The target was Mini-ribonuclease 3 from Bacillota: MDCIFEISQKLTEEEALKLPPLSLAFIGDSVQSLYERSLVTIGSSDPTGKLHTLVTEKVKAVSQADKVKGLIELMTESEQDLFRRARNAKIHTSAKHAEIGEYRYASGFEAVIGFLYLTGQTKRLKQFLS

The starting binder was a nanobody, numbered sequentially along its chain: QVQLVESGGALVQPGGSLRLSCAASGFTGSIVSERWYRQAPGKEREWVAGIRAALGVASYEDSVKGRFTISRDDARNTVYLQMNSLKPEDTAVYYCAAIIYDYATKKPYRIYWGQGTQVTVSS

Folding the sequences together gives this model.
């Protein structure tokens, strides 16, 4: 059962890893946000204002960075390399409430999510997002 | 120190049902999410199902969707896996895992693993 429009040709891992790490994070941010918003919407009977607050808390860079630290053990060597490359890439900070370190961890995770999405690794994607 | 203890593994016939439990203890804080994995002989450990503690929303690997249900009892820090319509292919050691925030450490978010419980489905 397809949840998202399928791209006509999925990338191989080799092809995806040649993309800039922050480009993978760009896609991964959208995939993660869609997933998190879907979970909050399905699982909550609260008013829309509270839904926005819950989503903001779940996707805050600080919260994401801490969760990611618990998930690193599940990454393959290639995924950890991608994570580190994306974490170490230069970024423009946009969050007033997050440490730069936490922001970099969130970007590293998003790059792995984007990689899994573009290569069609749905089972691993669910594992990391659950 | 954090401990996860699985129970409920057994031998059952195809088509049967089984309920696994995993109790978490030994921490001061909260569980972020729980998940079940399984490992069949000669195979790699695979993710089966997960649940977010705060929202109670579950996700499943495709081969178990509709047959398995993950749920949790927040008061007892226990996660369950209800397994229905069991098949021989479900034979494996089942492991629970949890991402736990533990106030006792400077790095409070870690994934912890149980020791596993054997499920065997055969006639």
């Amino acid at each position: 059962m397809d949840c998202i429009f399928e791209i006509s040709q999925k990338l191989t891992e080799e092809e995806a890893l040649k993309l800039p790490p922050l480009s993978l994070a760009f896609i991964g941010d959208s995939v993660q946000s869609l997933y998190e918003r879907s979970l909050v919407t399905i699982g909550s009977s609260d008013p829309t204002g509270k839904l926005h607050t819950l989503v903001t808390e779940k996707v805050k860079a600080v919260s994401q960075a801490d969760k990611v630290k618990g998930l690193i053990e599940l990454m393959t060597e290639s995924e950890q390399d991608l994570f580190r490359r994306a974490r170490n890439a230069k970024i423009h900070t946009s969050a007033k409430h997050a440490e730069i370190g936490e922001y970099r961890y969130a970007s590293g995770f998003e790059a792995v999510i984007g990689f899994l999405y573009l290569t069609g690794q749905t089972k691993r994607l669910k594992q990391f997002l659950s | 120190q954090v401990q996860l203890v699985e129970s409920g593994g057994a031998l059952v016939q195809p088509g049967g049902s089984l309920r696994l439990s995993c109790a978490a203890s030994g921490f001061t804080g909260s569980i972020v999410s729980e998940r079940w994995y399984r490992q069949a002989p000669g195979k790699e450990r695979e993710w089966v199902a997960g649940i977010r503690a705060a929202l109670g929303v579950a996700s499943y690997e495709d081969s178990v969707k509709g047959r398995f249900t993950i749920s949790r009892d927040d008061a007892r820090n226990t996660v369950y896996l209800q397994m229905n319509s069991l098949k021989p292919e479900d034979t494996a050691v089942y492991y629970c895992a949890a991402i736990i925030y533990d106030y006792a450490t400077k790095k409070p978010y870690r994934i912890y693993w149980g020791q596993g419980t054997q499920v065997t489905v055969s006639s």

Every structure and outcome described here came from computational prediction, and none was confirmed by experiment.

The first mutant was S33H+R52M. S33, in CDR1, only grazed target S130, whereas R52, in CDR2, formed a salt bridge with target E36, hydrogen-bonded to the L129 backbone and lay against L39 and S130. The mutant was predicted to bind far more weakly than the parent sequence, and it could not be placed reliably on the target. Methionine offers neither arginine's charge nor its hydrogen-bond donors, which was the likely problem, although the larger histidine may have contributed.

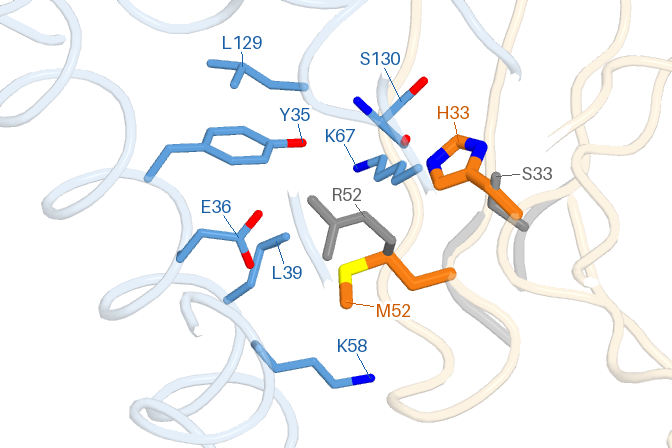
S33H+R52M near target E36, L39, L129 and S130, with old side chains in gray, new ones in orange and target residues in blue. Dashes in these pictures mark polar contacts in a single prediction; the text counts only contacts that most of the models share.

Next came A54E+Y109R+I111L. A54, in CDR2, had no regular partner, while in CDR3 Y109 rested on target D66 and I111 on target G70. Set against the parent sequence, the computed affinity came out ahead, and all three changes were kept. L111 now packed against target L74, while E54 merely brushed target V59, and R109 target D66, K69 and G70. The leucine pairing may have offset the loss of CDR2 packing on target L39 and of the binder Y60 backbone bond to target K126, but its share could not be separated.

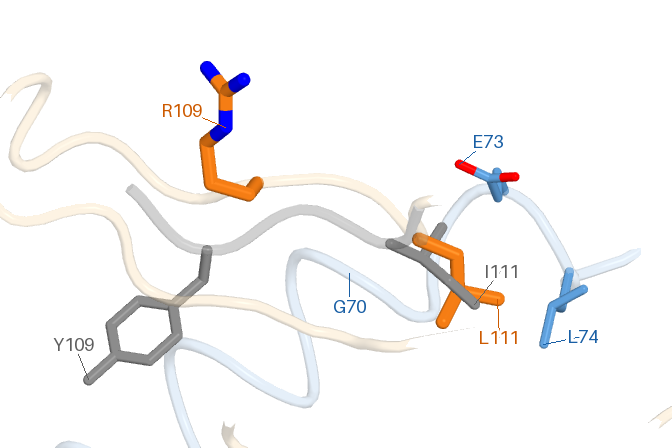
Y109R+I111L beside target G70, E73 and L74.

R35S+S59L replaced a CDR1 arginine that hydrogen-bonded to both the backbone and side chain of target S130, and a CDR2 serine in light contact with target Y35, K126 and S130. With these changes, the binder was expected to grip more loosely than the parent sequence. L59 settled against all three neighbours and the Y60 bond returned, but S35 scarcely reached S130, and binder W113 lost its hydrogen bond to target E73. The added packing apparently did not make up for the missing polar contacts.

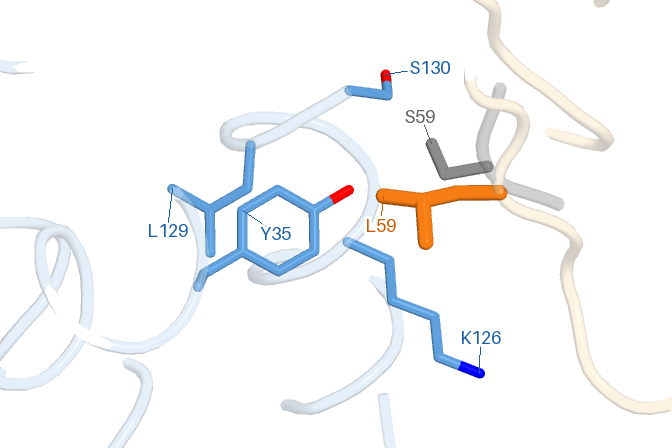
S59L among target Y35, K126, L129 and S130.

In V32N+R52Y, the CDR1 valine had skimmed target S63 and K67, and the arginine had still held target E36 and the L129 backbone. Predicted binding was much weaker than for the parent sequence, with no dependable binding mode. Tyrosine cannot supply a salt bridge, so this again suggested a need for arginine at 52, with the caveat that position 32 had also changed.

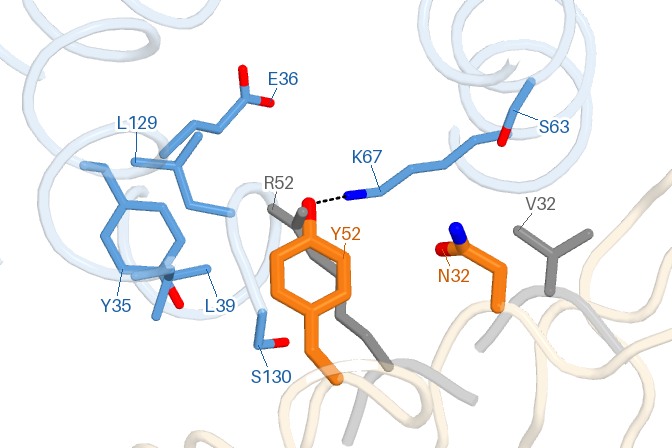
V32N+R52Y with target E36, S63, K67 and L129.

R35K+P108A kept a positive charge at the position bonded to target S130 and removed a CDR3 proline that just reached target K69. Its modelled affinity fell behind that of the parent sequence. K35 retained the bonds to S130 and added one to the target Q127 backbone, while A108 made no lasting contact. The contacts did not readily explain the result; losing proline may have loosened the loop.

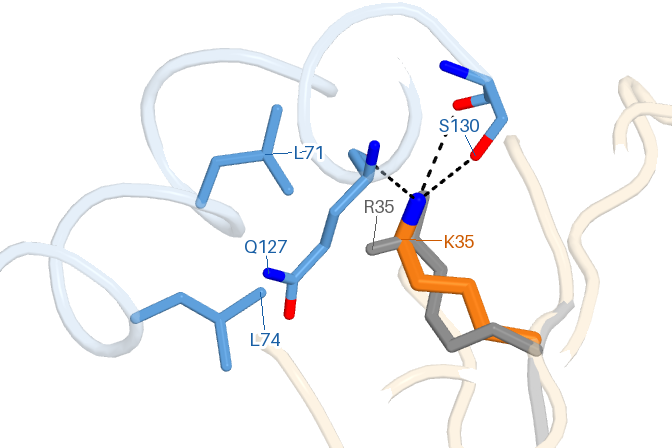
R35K near target L71, L74, Q127 and S130.

S59Y+L111W put aromatic rings at two sites: S59, at the edge of target Y35, K126 and S130, and L111, which lay against target L74. Once they were in, the binder was predicted to hold the target far more loosely than the parent sequence did. No trustworthy complex emerged. Either ring may have been too bulky for its site, but there were no contacts to show which.

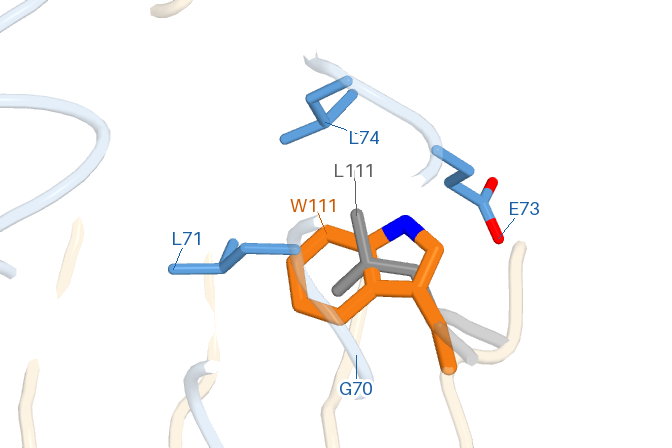
L111W alongside target G70, L71, E73 and L74.

I99R+R109D altered two CDR3 residues: I99, which packed against target K67 and L71, and R109, which lightly met target D66, K69 and G70. The mutant was expected to bind much more weakly than the parent sequence, and its position on the target was uncertain. Both changes plausibly brought like charges together, arginine beside K67 and aspartate beside D66, and the first also gave up a hydrophobic partner for L71.

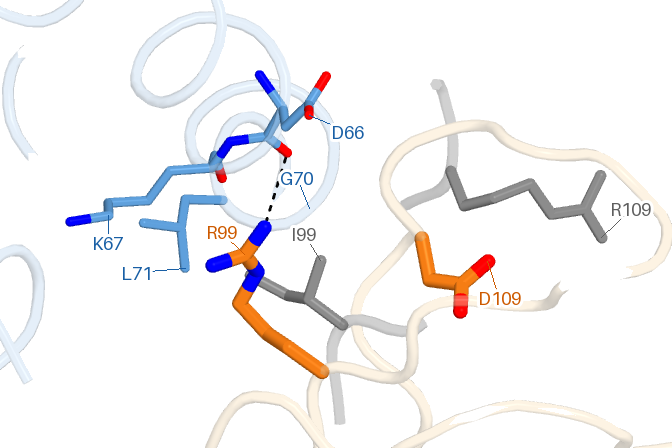
I99R+R109D facing target D66, K67, G70 and L71.

V32Y+Y101K changed the valine that skimmed target S63 and K67 and a CDR3 tyrosine that rested on target D66. Its predicted affinity surpassed that of the parent sequence, and both changes were carried forward. Y32 packed against K67, which binder I99 no longer did, and K101 formed a salt bridge with D66. The CDR2 packing on target L39 and the Y60 backbone bond also returned. A ring against the lysine and a positive charge opposite the aspartate both made chemical sense, and either could have driven the gain.

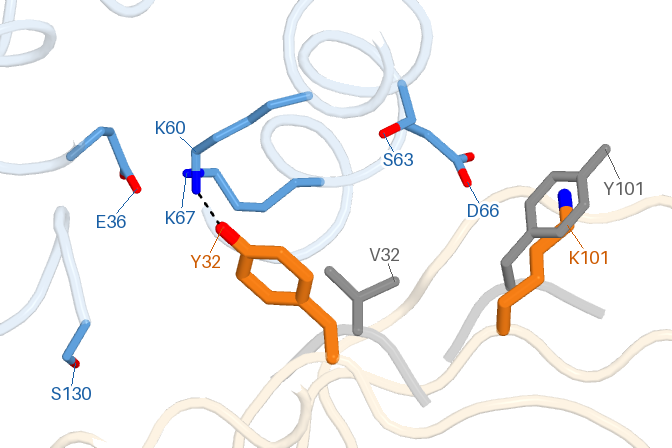
V32Y+Y101K with target S63, D66 and K67.

Y32F+E54M+R110T removed the hydroxyl from the ring on target K67, and replaced E54, which had no steady partner, and CDR3 R110, which grazed target G70. The modelled grip was looser than that of the parent sequence. F32 still lay on K67, M54 stayed free and T110 still grazed G70, so the contacts left the decline unexplained.

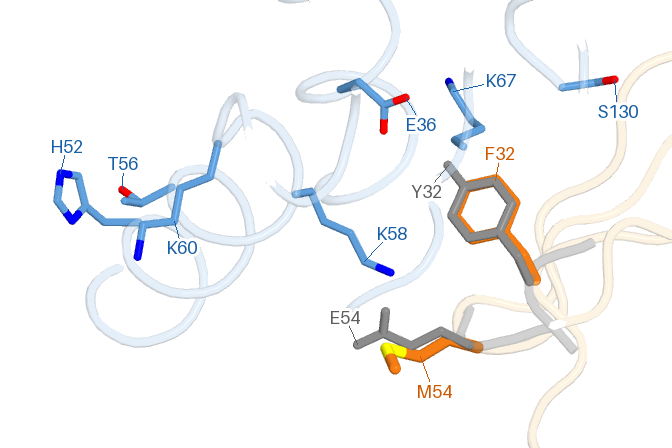
Y32F+E54M near target E36, K58, K60 and K67.

Y32D+E54I+R109Y revisited the tyrosine on target K67 and the unengaged E54, together with R109, which by now lay against target D66 and bonded to it through its own backbone. Binding was predicted to be weaker than for the parent sequence. Yet D32 formed a salt bridge with K67, and Y109 packed against D66 and K67 with a backbone-to-backbone bond to target G70. I54 found no partner, and binder R35 lost its bond to the target S130 side chain. An exposed salt bridge may have been a poor trade for the ring, though three changes left the cause open.

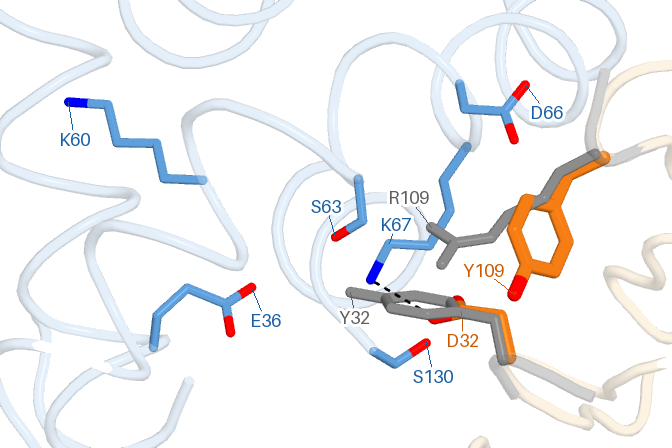
Y32D+R109Y around target S63, D66 and K67.

R35H+E54V exchanged the arginine bonded to target S130 and the same free glutamate. Against the parent sequence, its computed affinity came out far behind, and the prediction settled on no clear arrangement. Histidine is shorter than arginine and mostly uncharged, so it probably could not maintain the bonds to the end of the target chain. An effect of the valine could not be excluded.

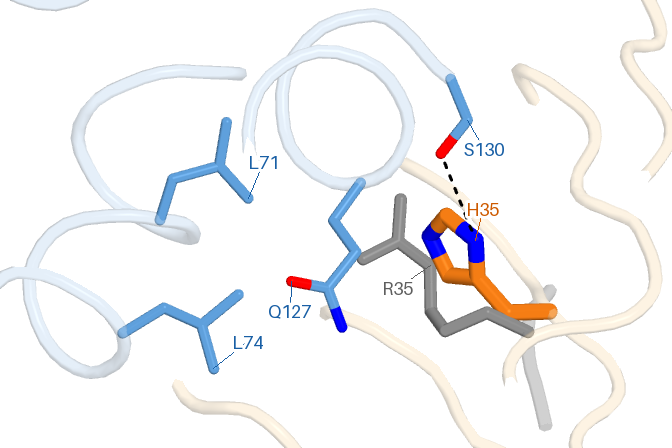
R35H with target L71, L74, Q127 and S130.

In Y32D+L111G, the tyrosine had covered target K67 and the leucine target E73 and L74. With both replaced, the binder was expected to grip far less tightly than the parent sequence, and no credible pose was found. Glycine leaves no side chain to set against L74, and removing nonpolar surface from two loops at once was probably too costly.

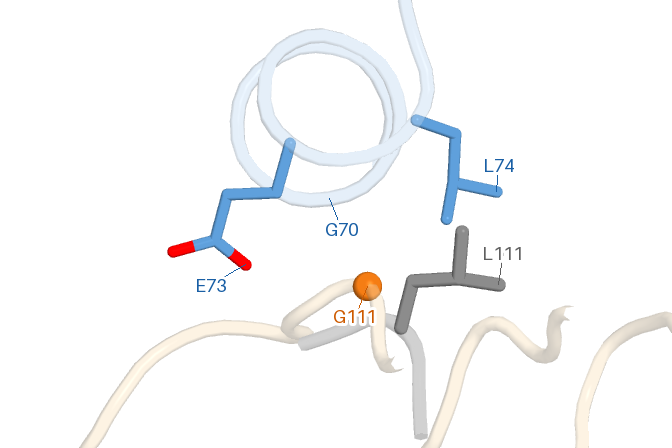
L111G next to target G70, E73 and L74.

Y32D+P108R paired the same change opposite target K67 with replacement of the proline, which now rested on target K69. This mutant was predicted to bind more weakly than the parent sequence. The binder shifted, forming salt bridges from D32 to target K58, from R108 to target D66, and from K101 and R109 to target E57. Meanwhile, binder Y37 lost its hydrogen bond to target Q127, and I99 moved from target L71 to K67. Surface ion pairs compete with water, and these seemed not to repay what the shift had cost.

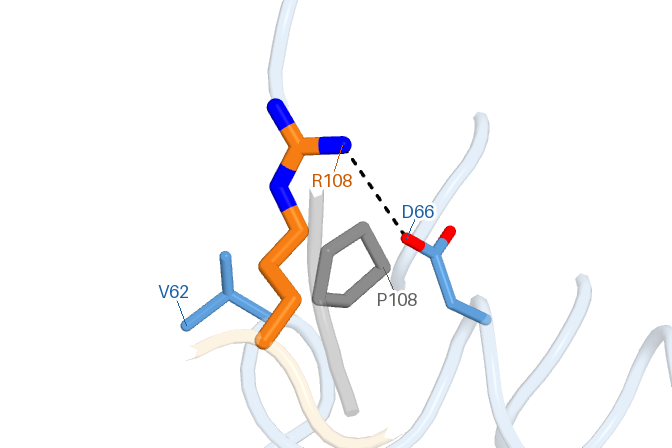
P108R near target V62 and D66.

Y32L+I99V placed smaller aliphatic residues where Y32 had met target K67 and I99 target L71. Its modelled affinity trailed that of the parent sequence. L32 lay against target D66 instead, and V99 kept L71. Binder L111 gained a backbone bond to target G70, but P108 came off target K69. The smaller side chains may have covered this helix less completely.

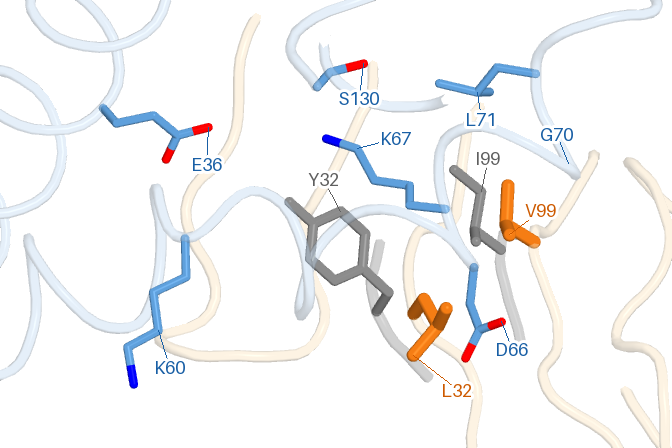
Y32L+I99V with target D66, K67, G70 and L71.

S33H+P108R changed the serine that grazed target S130 and the proline on target K69. The binder was then predicted to hold on much more loosely than the parent sequence, and it had no well-defined placement. R108 had been compatible with a bound pose alongside Y32D, whereas neither mutant with H33 had one. That cast suspicion on crowding at 33, although histidine was never tried alone.

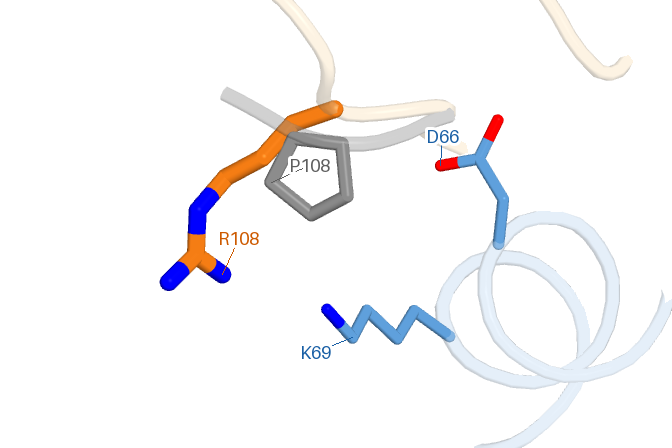
P108R beside target D66 and K69.

I99L+R109Y reshaped the side chain on target L71 and restored tyrosine in place of the arginine on target D66. The mutant was predicted to bind more strongly than the parent sequence, and both changes were kept. L99 spanned target K67, G70 and L71, while Y109 packed against D66 and K67 and made a backbone bond with G70. Binder V57 picked up target I42, and R35 traded the target S130 side chain for the Q127 backbone. Y109 had made the same contacts in Y32D+E54I+R109Y, so they did not guarantee a gain; leucine's broader fit may have helped, alone or with the ring.

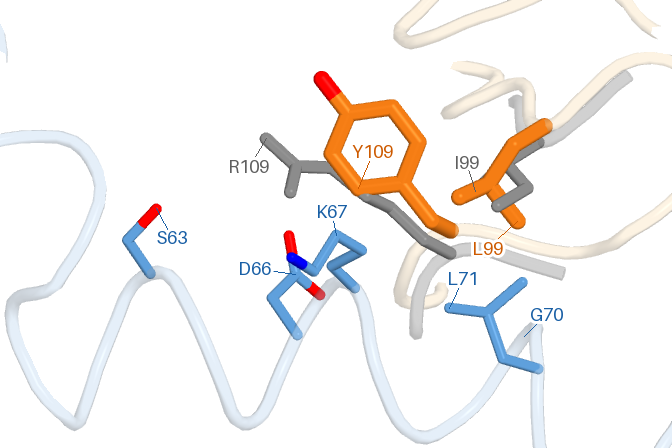
I99L+R109Y along target D66, K67, G70 and L71.

R35E+L99Y reversed the charge of the residue bonded to the target backbone at Q127 and S130, and enlarged the one seated on target K67, G70 and L71. Its computed affinity fell far short of that of the parent sequence, with no reliable complex to inspect. Glutamate cannot donate hydrogen bonds to backbone oxygens, and tyrosine may have overfilled the leucine's space; either could have been responsible.

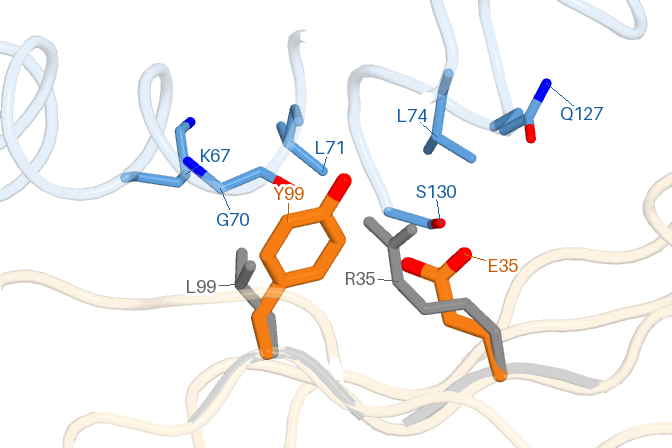
R35E+L99Y near target K67, L71, Q127 and S130.

The best design overall was the I99L+R109Y mutant, whose interface was confidently modelled and whose predicted binding was far stronger than at the start. With position 109 back to tyrosine, it differed from the starting binder by V32Y+A54E+I99L+Y101K+I111L: QVQLVESGGALVQPGGSLRLSCAASGFTGSIYSERWYRQAPGKEREWVAGIRAELGVASYEDSVKGRFTISRDDARNTVYLQMNSLKPEDTAVYYCAALIKDYATKKPYRLYWGQGTQVTVSS

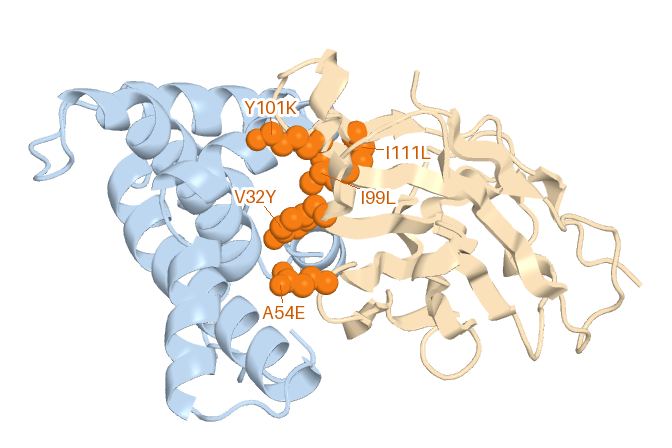
The whole final complex, with the target in pale blue, the binder in pale orange and side chains that differ from the start as orange spheres.

Taken together, and allowing that changes always came in groups, the predictions favored two binder arginines: R35 for the target backbone at Q127 and S130, and R52 for target E36 and the L129 backbone. Along the target's helical stretch from D66 to L74, they favored tyrosines at binder positions 32 and 109 against K67, lysine at 101 opposite D66, proline at 108 by K69, and leucines at 99 and 111 on L71 and L74. In the final model, binder E54 also paired with target K58, while L55 and V57 covered the nonpolar patch around target L39.

The framework supplied much of the remaining interface, though it was never varied. Its Y37 and W47 met target Q127, its E46 and D62 paired with target K123 and K126, and its W113 held target E73 and L74. The predictions disfavored mutants that replaced either arginine, put rings at binder positions 33 or 59, departed from medium-sized aliphatic residues at 99 and 111, or gained surface salt bridges at the expense of existing packing and hydrogen bonds.